Reshaping an antibody against a Coprothermobacter DUF3783 protein

The target was a DUF3783 domain-containing protein from Coprothermobacter, and the sequence used may be just one domain of it. The site combined helices, a short strand and loops, mixing glutamates with hydrophobic and aromatic side chains.

Target sequence: MVASERFLLFHGFTEEELHVLIKTCKTLFPDKDLVFAVTTETNMQWKVSELIEEVLKEHEYMKQQKGV

Starting antibody Fv: VH: EVQLVESGGGLVQPGGSLRLSCATSGYVLTFYDIHWMRQAPGKGLEWVAGIEPKHGTASHNQRFMDRFTISVDKSTSTAYMQMNSLRAEDTAVYYCARKRNLGRVLPSEYAPVWGQGTLVTVSS VL: DIQMTQSPSSLSASVGDRVTITCRASQDIGSSLNWYQQKPGKAPKLLIYYASNLQSGVPSRFSGSGSGTDYTLTISSLQPEDFATYYCQQGYRTQWTFGQGTKVEIK

Co-folded model of the target and the binder:
Amino acid sequence: MVASERFLLFHGFTEEELHVLIKTCKTLFPDKDLVFAVTTETNMQWKVSELIEEVLKEHEYMKQQKGV
Amino acid sequence: EVQLVESGGGLVQPGGSLRLSCATSGYVLTFYDIHWMRQAPGKGLEWVAGIEPKHGTASHNQRFMDRFTISVDKSTSTAYMQMNSLRAEDTAVYYCARKRNLGRVLPSEYAPVWGQGTLVTVSS
Amino acid sequence: DIQMTQSPSSLSASVGDRVTITCRASQDIGSSLNWYQQKPGKAPKLLIYYASNLQSGVPSRFSGSGSGTDYTLTISSLQPEDFATYYCQQGYRTQWTFGQGTKVEIK
């Protein structure tokens, strides 16, 4: 089950820690399409499959960010 | 462009009912929660309720839970707030706003966007 | 649920003064803290989101700081148009809560 995107979900990190984590991940995997998300009270109530689906839908929307 | 437009306000007698609408456009509805706030004349801002549109899951301020309920119609991208058993103290400007539910990726994505408000006056 | 305690409730200051308004959450809110300005008869205007990010179109004399439970809005040089009431708001939980407001009056 290999996808073109690599999805990373972070929970409970401070903003400073997230900055370091994201930078580090991009350094380790410079050729991968890394997609980062953080938990919220709302999205923690979703099934993991639903959370991944919505984040990847947004990722695709952002790639196409034209006056659609 | 992102827009949230409240409507349905007006003058109503005590004990009456109103249904407020929050019409949304210019964004993907399921990426954001919708919240309702109110402000009575001369008073502070007060959160009333919020709804997550993907499943229709609502949270309500317990002060209002028995009288105010919210819903969303995904097919029209419109949130609603049904207000029943209205009292004079419910006189306020009612606002809707969106807040991102996917978590913070870029700072600008977390700025809430508010509508301009709709006035509800409960008076005999 | 999460209480937001804002202080002071009001203040008077002169044009050019540095003004500081504080907001304390009853628990850690992860920097999910917004500041609003509201002038009489107008809708609230977002100034600062996620504790420290300046909203587009807001003058640079406004700044936000803080983390955890303690947050501060600073106006570095108060201008006549800054007469308003200021609110903090946590967006960490689905149940939003607002501070009581701080009324800023120009002497």
């Amino acid at each position: 089950m290999v996808a073109s995107e690599r999805f990373l979900l972070f929970h409970g990190f401070t903003e400073e820690e997230l900055h370091v984590l994201i930078k580090t991940c991009k350094t380790l995997f410079p050729d991968k399409d890394l997609v980062f998300a953080v938990t919220t009270e709302t999205n923690m109530q979703w099934k993991v499959s639903e959370l991944i689906e919505e984040v990847l839908k947004e990722h695709e929307y952002m790639k196409q960010q034209k006056g659609v | 462009e992102v827009q949230l437009v409240e409507s349905g306000g007006g003058l109503v007698q005590p004990g009456g009912s109103l249904r407020l609408s929050c019409a949304t456009s210019g964004y993907v509805l399921t990426f954001y929660d919708i919240h309702w706030m109110r402000q009575a004349p001369g008073k502070g801002l007060e959160w009333v309720a919020g709804i997550e549109p993907k499943h229709g899951t609502a949270s309500h301020n317990q002060r209002f839970m028995d009288r105010f309920t919210i819903s969303v119609d995904k097919s029209t991208s419109t949130a609603y707030m049904q207000m029943n058993s209205l009292r004079a103290e419910d006189t306020a400007v009612y606002y809707c706003a969106r807040k991102r539910n996917l978590g913070r990726v870029l700072p600008s994505e977390y700025a809430p966007v508010w509508g301009q408000g709709t006035l509800v006056t409960v008076s005999s | 649920d999460i209480q937001m305690t804002q202080s002071p409730s009001s203040l008077s200051a002169s044009v050019g003064d540095r003004v500081t308004i504080t907001c304390r959450a009853s628990q850690d809110i992860g920097s999910s803290l917004n500041w609003y300005q509201q002038k009489p008869g107008k809708a609230p205007k977002l100034l600062i989101y996620y504790a420290s990010n300046l909203q587009s179109g807001v003058p640079s004399r406004f700044s936000g700081s803080g983390s955890g439970t303690d947050y501060t809005l600073t106006i570095s040089s108060l201008q006549p148009e800054d007469f308003a009431t200021y609110y903090c708001q946590q967006g960490y939980r689905t149940q939003w809560t607002f501070g009581q407001g701080t009324k800023v009056e120009i002497k």

Binder residues are marked HC for the heavy chain or LC for the light chain and are numbered sequentially along each. Residues without a prefix belong to the target. Every structure and binding outcome here was predicted by computer, not measured. Each mutant was built on the best design so far, the incumbent, and compared with it.

1. HC L102→F + LC T94→V left the modelled interaction about as strong as before. In the third heavy-chain loop, HC L102 had rested against W46, E54 and E58, and the larger ring also reached N43 and V55. LC V94 kept the hydrogen bond to E41, which ran through the backbone and needed no threonine. The added contact brought no clear benefit, so the starting design stayed.

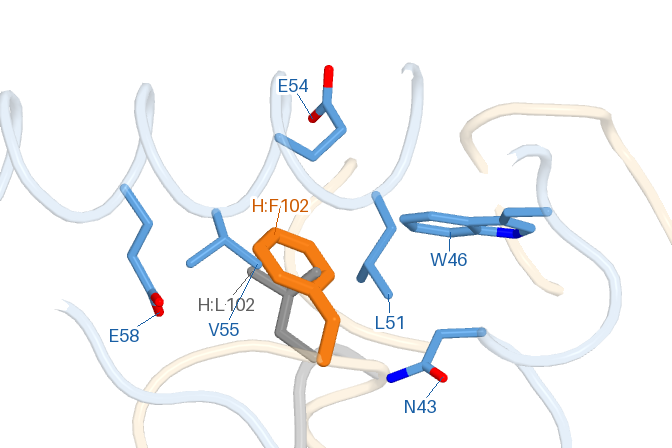
HC L102→F beside W46, E54, V55 and E58, with the old side chain gray, the new one orange and target residues blue. Each close-up shows one of several predicted models, with close polar atoms joined by dashes; the text goes by what most predictions agree on, which may be fewer bonds.

2. LC T94→R made no real difference to the modelled interaction. The arginine, in the third light-chain loop, gave up the backbone hydrogen bond to E41, lay against E41 and T42, and bonded to T42 instead. This looked like an even trade, and it was not kept.

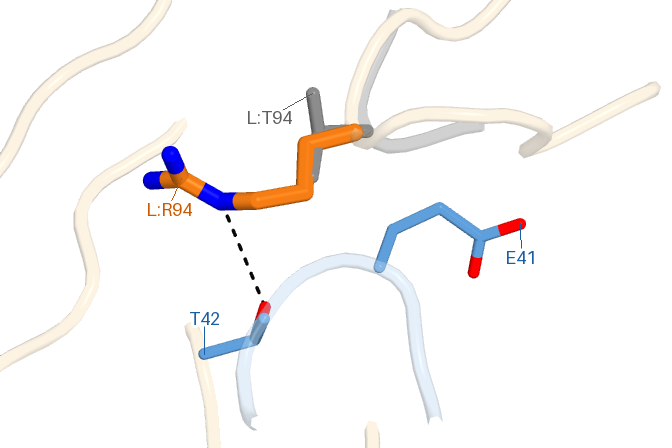
LC T94→R next to E41 and T42.

3. With HC V105→F, the modelled interaction held steady. The valine had touched F36 on the target's strand, whereas the phenylalanine met L18, H19 and I22 on a helix. One largely hydrophobic contact replaced another, and the incumbent remained.

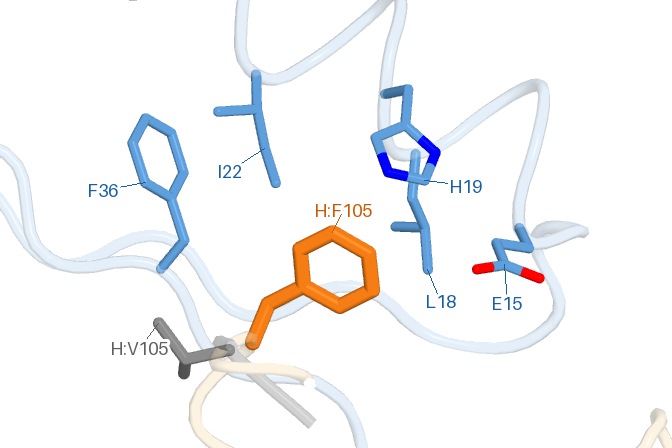
HC V105→F among L18, H19, I22 and F36.

4. HC F31→W + LC G30→N strengthened the modelled interaction. In the first heavy-chain loop, HC F31 had lain against K57 and E58. Tryptophan kept both, extended to Y61 and hydrogen-bonded to E54, which phenylalanine's side chain cannot do. Neither residue at LC position 30 made a lasting contact, so the tryptophan was the likelier contributor, though it was not tested alone. Both changes were carried forward.

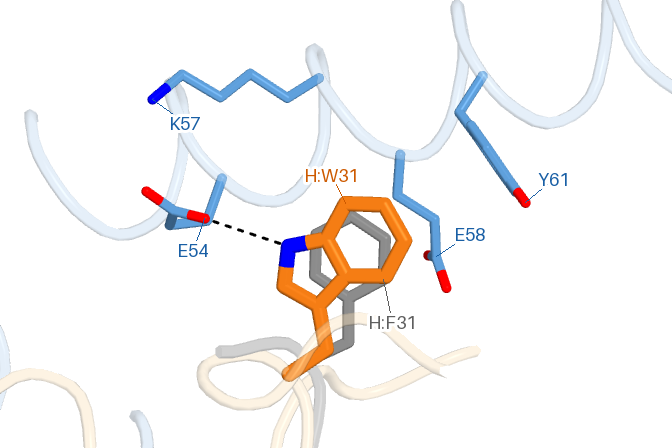
HC F31→W alongside E54, K57, E58 and Y61.

5. The combination HC D33→N + HC H55→L + HC N101→I + LC Y50→G weakened the modelled interaction. HC N33 still bonded to T42, and HC I101 retained the backbone bonds to T40 and N43. However, HC L55 lacked the histidine's hydrogen bond to E50, and LC G50 lost the tyrosine's contact with E15. No single change could be blamed, and all were dropped.

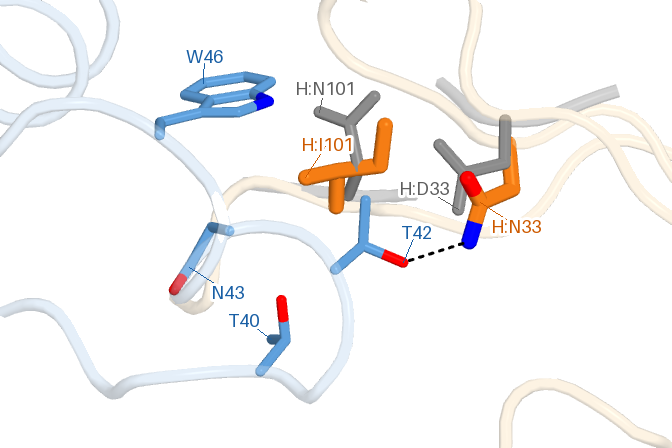
HC N101→I and HC D33→N near T40, T42, N43 and W46.

6. HC E52→D + HC L106→K + HC P107→A + HC Y110→D gave a stronger modelled interaction. In the second heavy-chain loop, HC E52 had leaned on T42 and W46. The shorter aspartate stayed against T42 and hydrogen-bonded to W46, plausibly because its carboxylate was better placed. The other new residues made no persistent contact, and faint brushes of HC P107 with E15 and HC Y110 with V38 vanished. All four entered the incumbent, with their separate contributions unresolved.

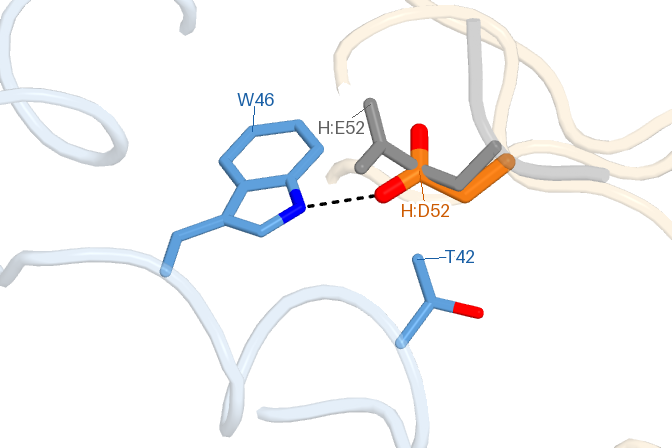
HC E52→D beside T42 and W46.

7. After HC D33→Q + HC R104→F, the modelled interaction was much weaker. HC Q33 preserved the bond to T42, and HC F104 met F36 where the arginine had held no stable contact. These contacts did not explain the drop, although both changes removed a charge and may have disturbed the loops. The pair was discarded.

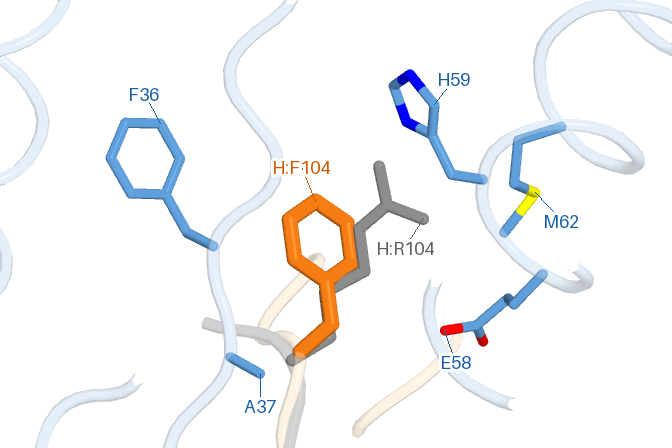
HC R104→F near F36, A37, E58 and M62.

8. HC R100→T made the modelled interaction stronger. The arginine's salt bridge with E58 disappeared, and the threonine had no regular target partner. Yet HC R104 now hydrogen-bonded to the backbone of F36, and HC V105 paired with it backbone to backbone. The smaller residue may have let the loop settle along the strand, outweighing both the lost bridge and a new like-charge approach of HC E109 to E58. This mutant became the incumbent.

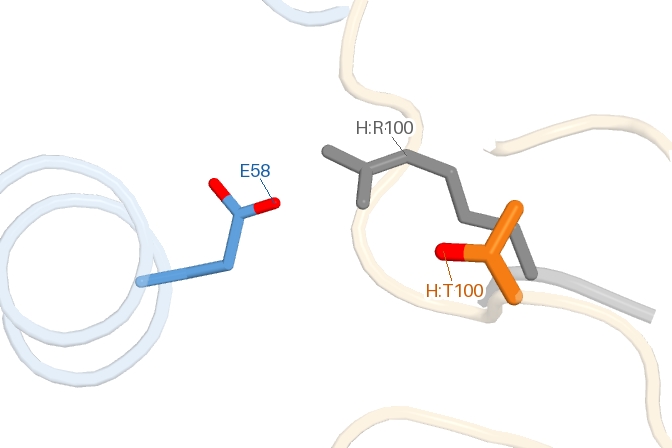
HC R100→T near E58.

9. The modelled interaction grew stronger with HC H55→L + HC V105→F. HC L55 gave up the bond to E50 but covered Q45 as well as W46. HC F105 left F36 and A37, losing the backbone pairing, and spread over E15, L18, H19 and I22. HC L102 also lost a backbone bond to N43. Added nonpolar burial perhaps repaid those bonds. The phenylalanine had been neutral alone in mutant 3, so the gain could reflect the leucine, the altered loop or both. Both changes were kept.

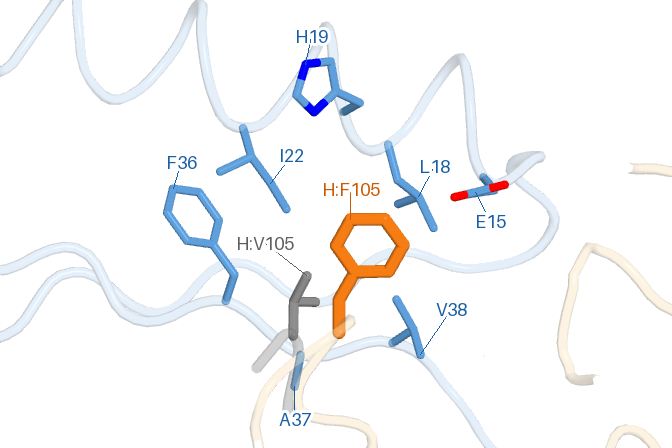
HC V105→F among E15, L18, H19, I22, F36 and A37.

10. HC D33→S + HC R104→S produced a weaker modelled interaction. HC S33 only grazed T42, losing the aspartate's hydrogen bond. By now HC R104 had been bonding to the F36 backbone, resting on V55 and forming a salt bridge with E58, whereas serine offered only a hydrogen bond to E58. Contacts also shifted elsewhere, with HC K54 switching from E54 to E50. The serines seemed too short for these roles and were not retained.

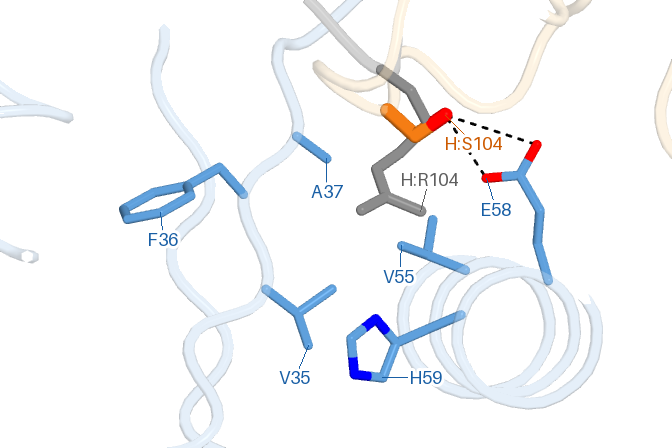
HC R104→S near F36, V55 and E58.

11. HC N101→E on its own weakened the modelled interaction. The glutamate still lay against T42 and W46 and kept the backbone bond to N43, but its bond to T40 no longer used the binder's backbone. That shift, or an extra negative charge facing an acidic site, may have been the cost. The asparagine stayed.

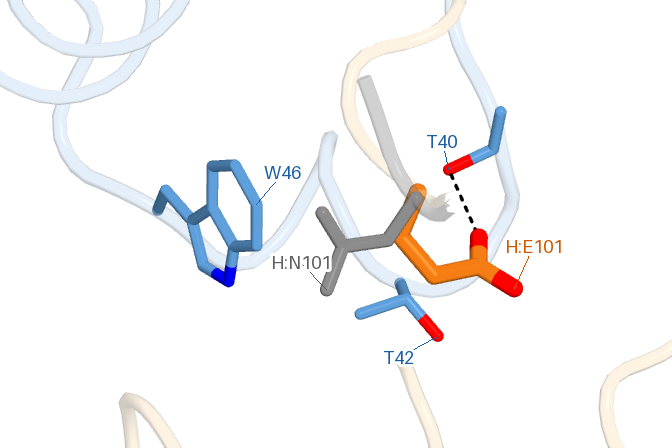
HC N101→E beside T40, T42 and W46.

12. HC W31→Y + HC G103→L sharply weakened the modelled interaction. Tyrosine held K57 and E58 but lost Y61 and the bond to E54. HC L103 preserved the glycine's backbone pairing with V38 and added contact with V38 and T40, while HC R104 slipped off V55. The smaller ring, a loop strained by losing glycine, or both could have been responsible. The incumbent stood.

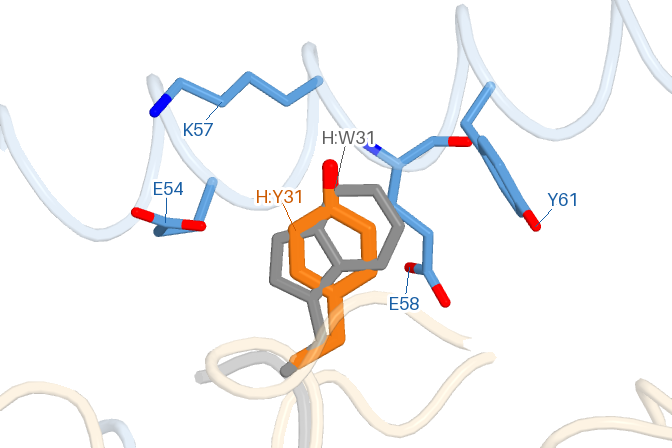
HC W31→Y alongside E54, K57, E58 and Y61.

13. Restoring two starting residues, HC W31→F + HC F105→V, left the modelled interaction far weaker. HC F31 touched the same residues as tryptophan but lacked its bond to E54, which HC T30 picked up. HC V105 retained only I22 of its helical patch. The larger aromatics apparently mattered as a pair or singly, and both were kept.

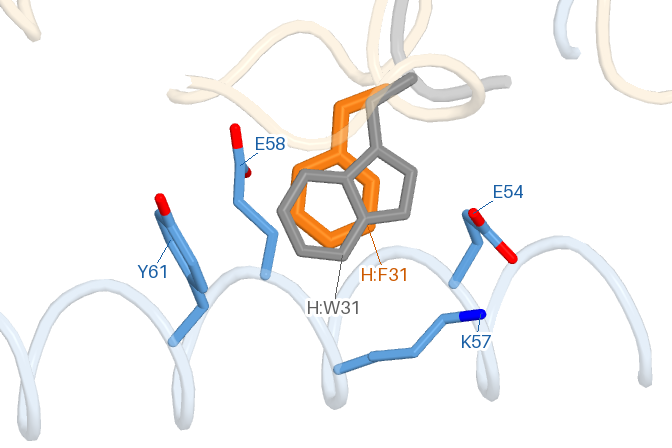
HC W31→F against E54, K57, E58 and Y61.

14. For HC L55→I, the modelled interaction was essentially unchanged. Isoleucine lost Q45 but stayed on W46, suggesting that either aliphatic shape could cover the tryptophan. The leucine remained.

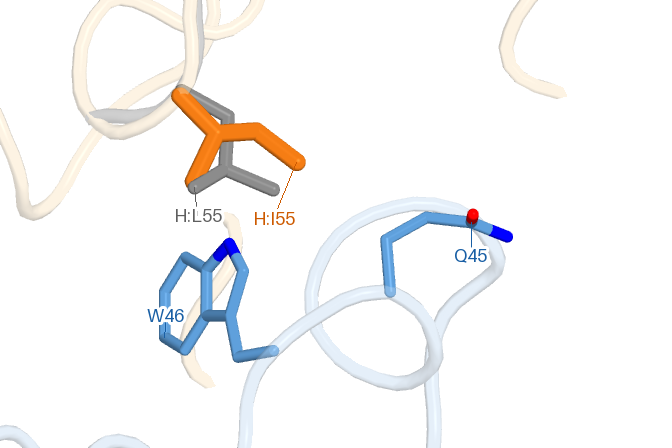
HC L55→I next to Q45 and W46.

15. HC L102→N + HC E109→Q led to a much weaker modelled interaction. HC N102 stayed against W46 and V55 and gained hydrogen bonds to N43 and E58, but placed a polar amide in greasy surroundings. HC Q109 removed the like-charge approach to E58 but lost contact with M62. Nearby, HC N101 lost its backbone bond to N43, and HC R104 its bond to F36. The new polar contacts apparently could not compensate, and neither change was adopted.

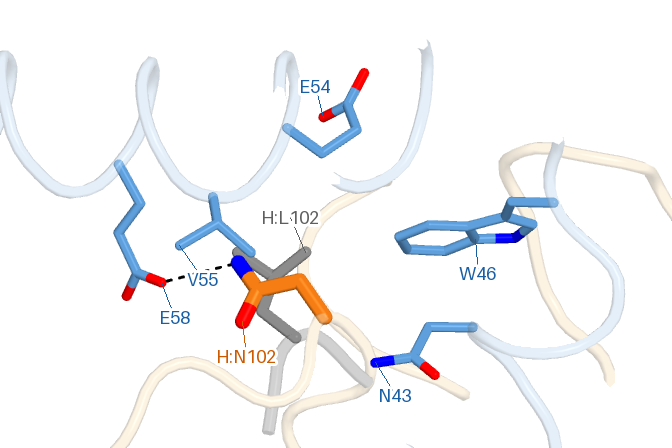
HC L102→N among N43, W46, V55 and E58.

The best design overall was mutant 9, which accumulated the changes from mutants 4, 6, 8 and 9. Its modelled interaction was far stronger than the starting design's, and its interface was predicted with confidence.

Final sequence: VH: EVQLVESGGGLVQPGGSLRLSCATSGYVLTWYDIHWMRQAPGKGLEWVAGIDPKLGTASHNQRFMDRFTISVDKSTSTAYMQMNSLRAEDTAVYYCARKTNLGRFKASEDAPVWGQGTLVTVSS VL: DIQMTQSPSSLSASVGDRVTITCRASQDINSSLNWYQQKPGKAPKLLIYYASNLQSGVPSRFSGSGSGTDYTLTISSLQPEDFATYYCQQGYRTQWTFGQGTKVEIK

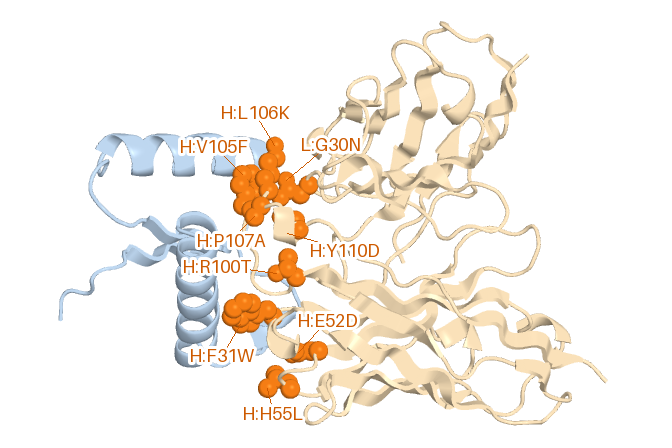
The whole final complex, with the target pale blue, the binder pale orange and side chains that differ from the start as orange spheres.

So what did this target want? The predictions favored large aromatics on its helices, with HC W31 spanning E54 to Y61 and HC F105 covering L18, H19 and I22. Around W46, they favored hydrophobic residues at HC positions 55 and 102, a neutral HC N101, and short acids, HC D33 and HC D52, as hydrogen-bond partners for T42 and W46. Along the strand, the preferred loop combined a small HC T100, a backbone-paired HC G103 and a long HC R104 reaching both F36 and E58. Positive side chains met the glutamates: HC K54 at E54, HC K106 at E15 and LC R93 at E41. LC N30, at first without a partner, ended up bonded to the backbone of F13 and E15.

The predictions argued against glutamate at HC position 101. Less certainly, because those changes came in groups, they disfavored shrinking the aromatics, making HC position 102 polar, or replacing HC D33, HC G103 or HC R104. Extra contacts did not guarantee stronger predicted binding, and even a salt bridge was worth giving up when the loop gained a hold on the target's strand.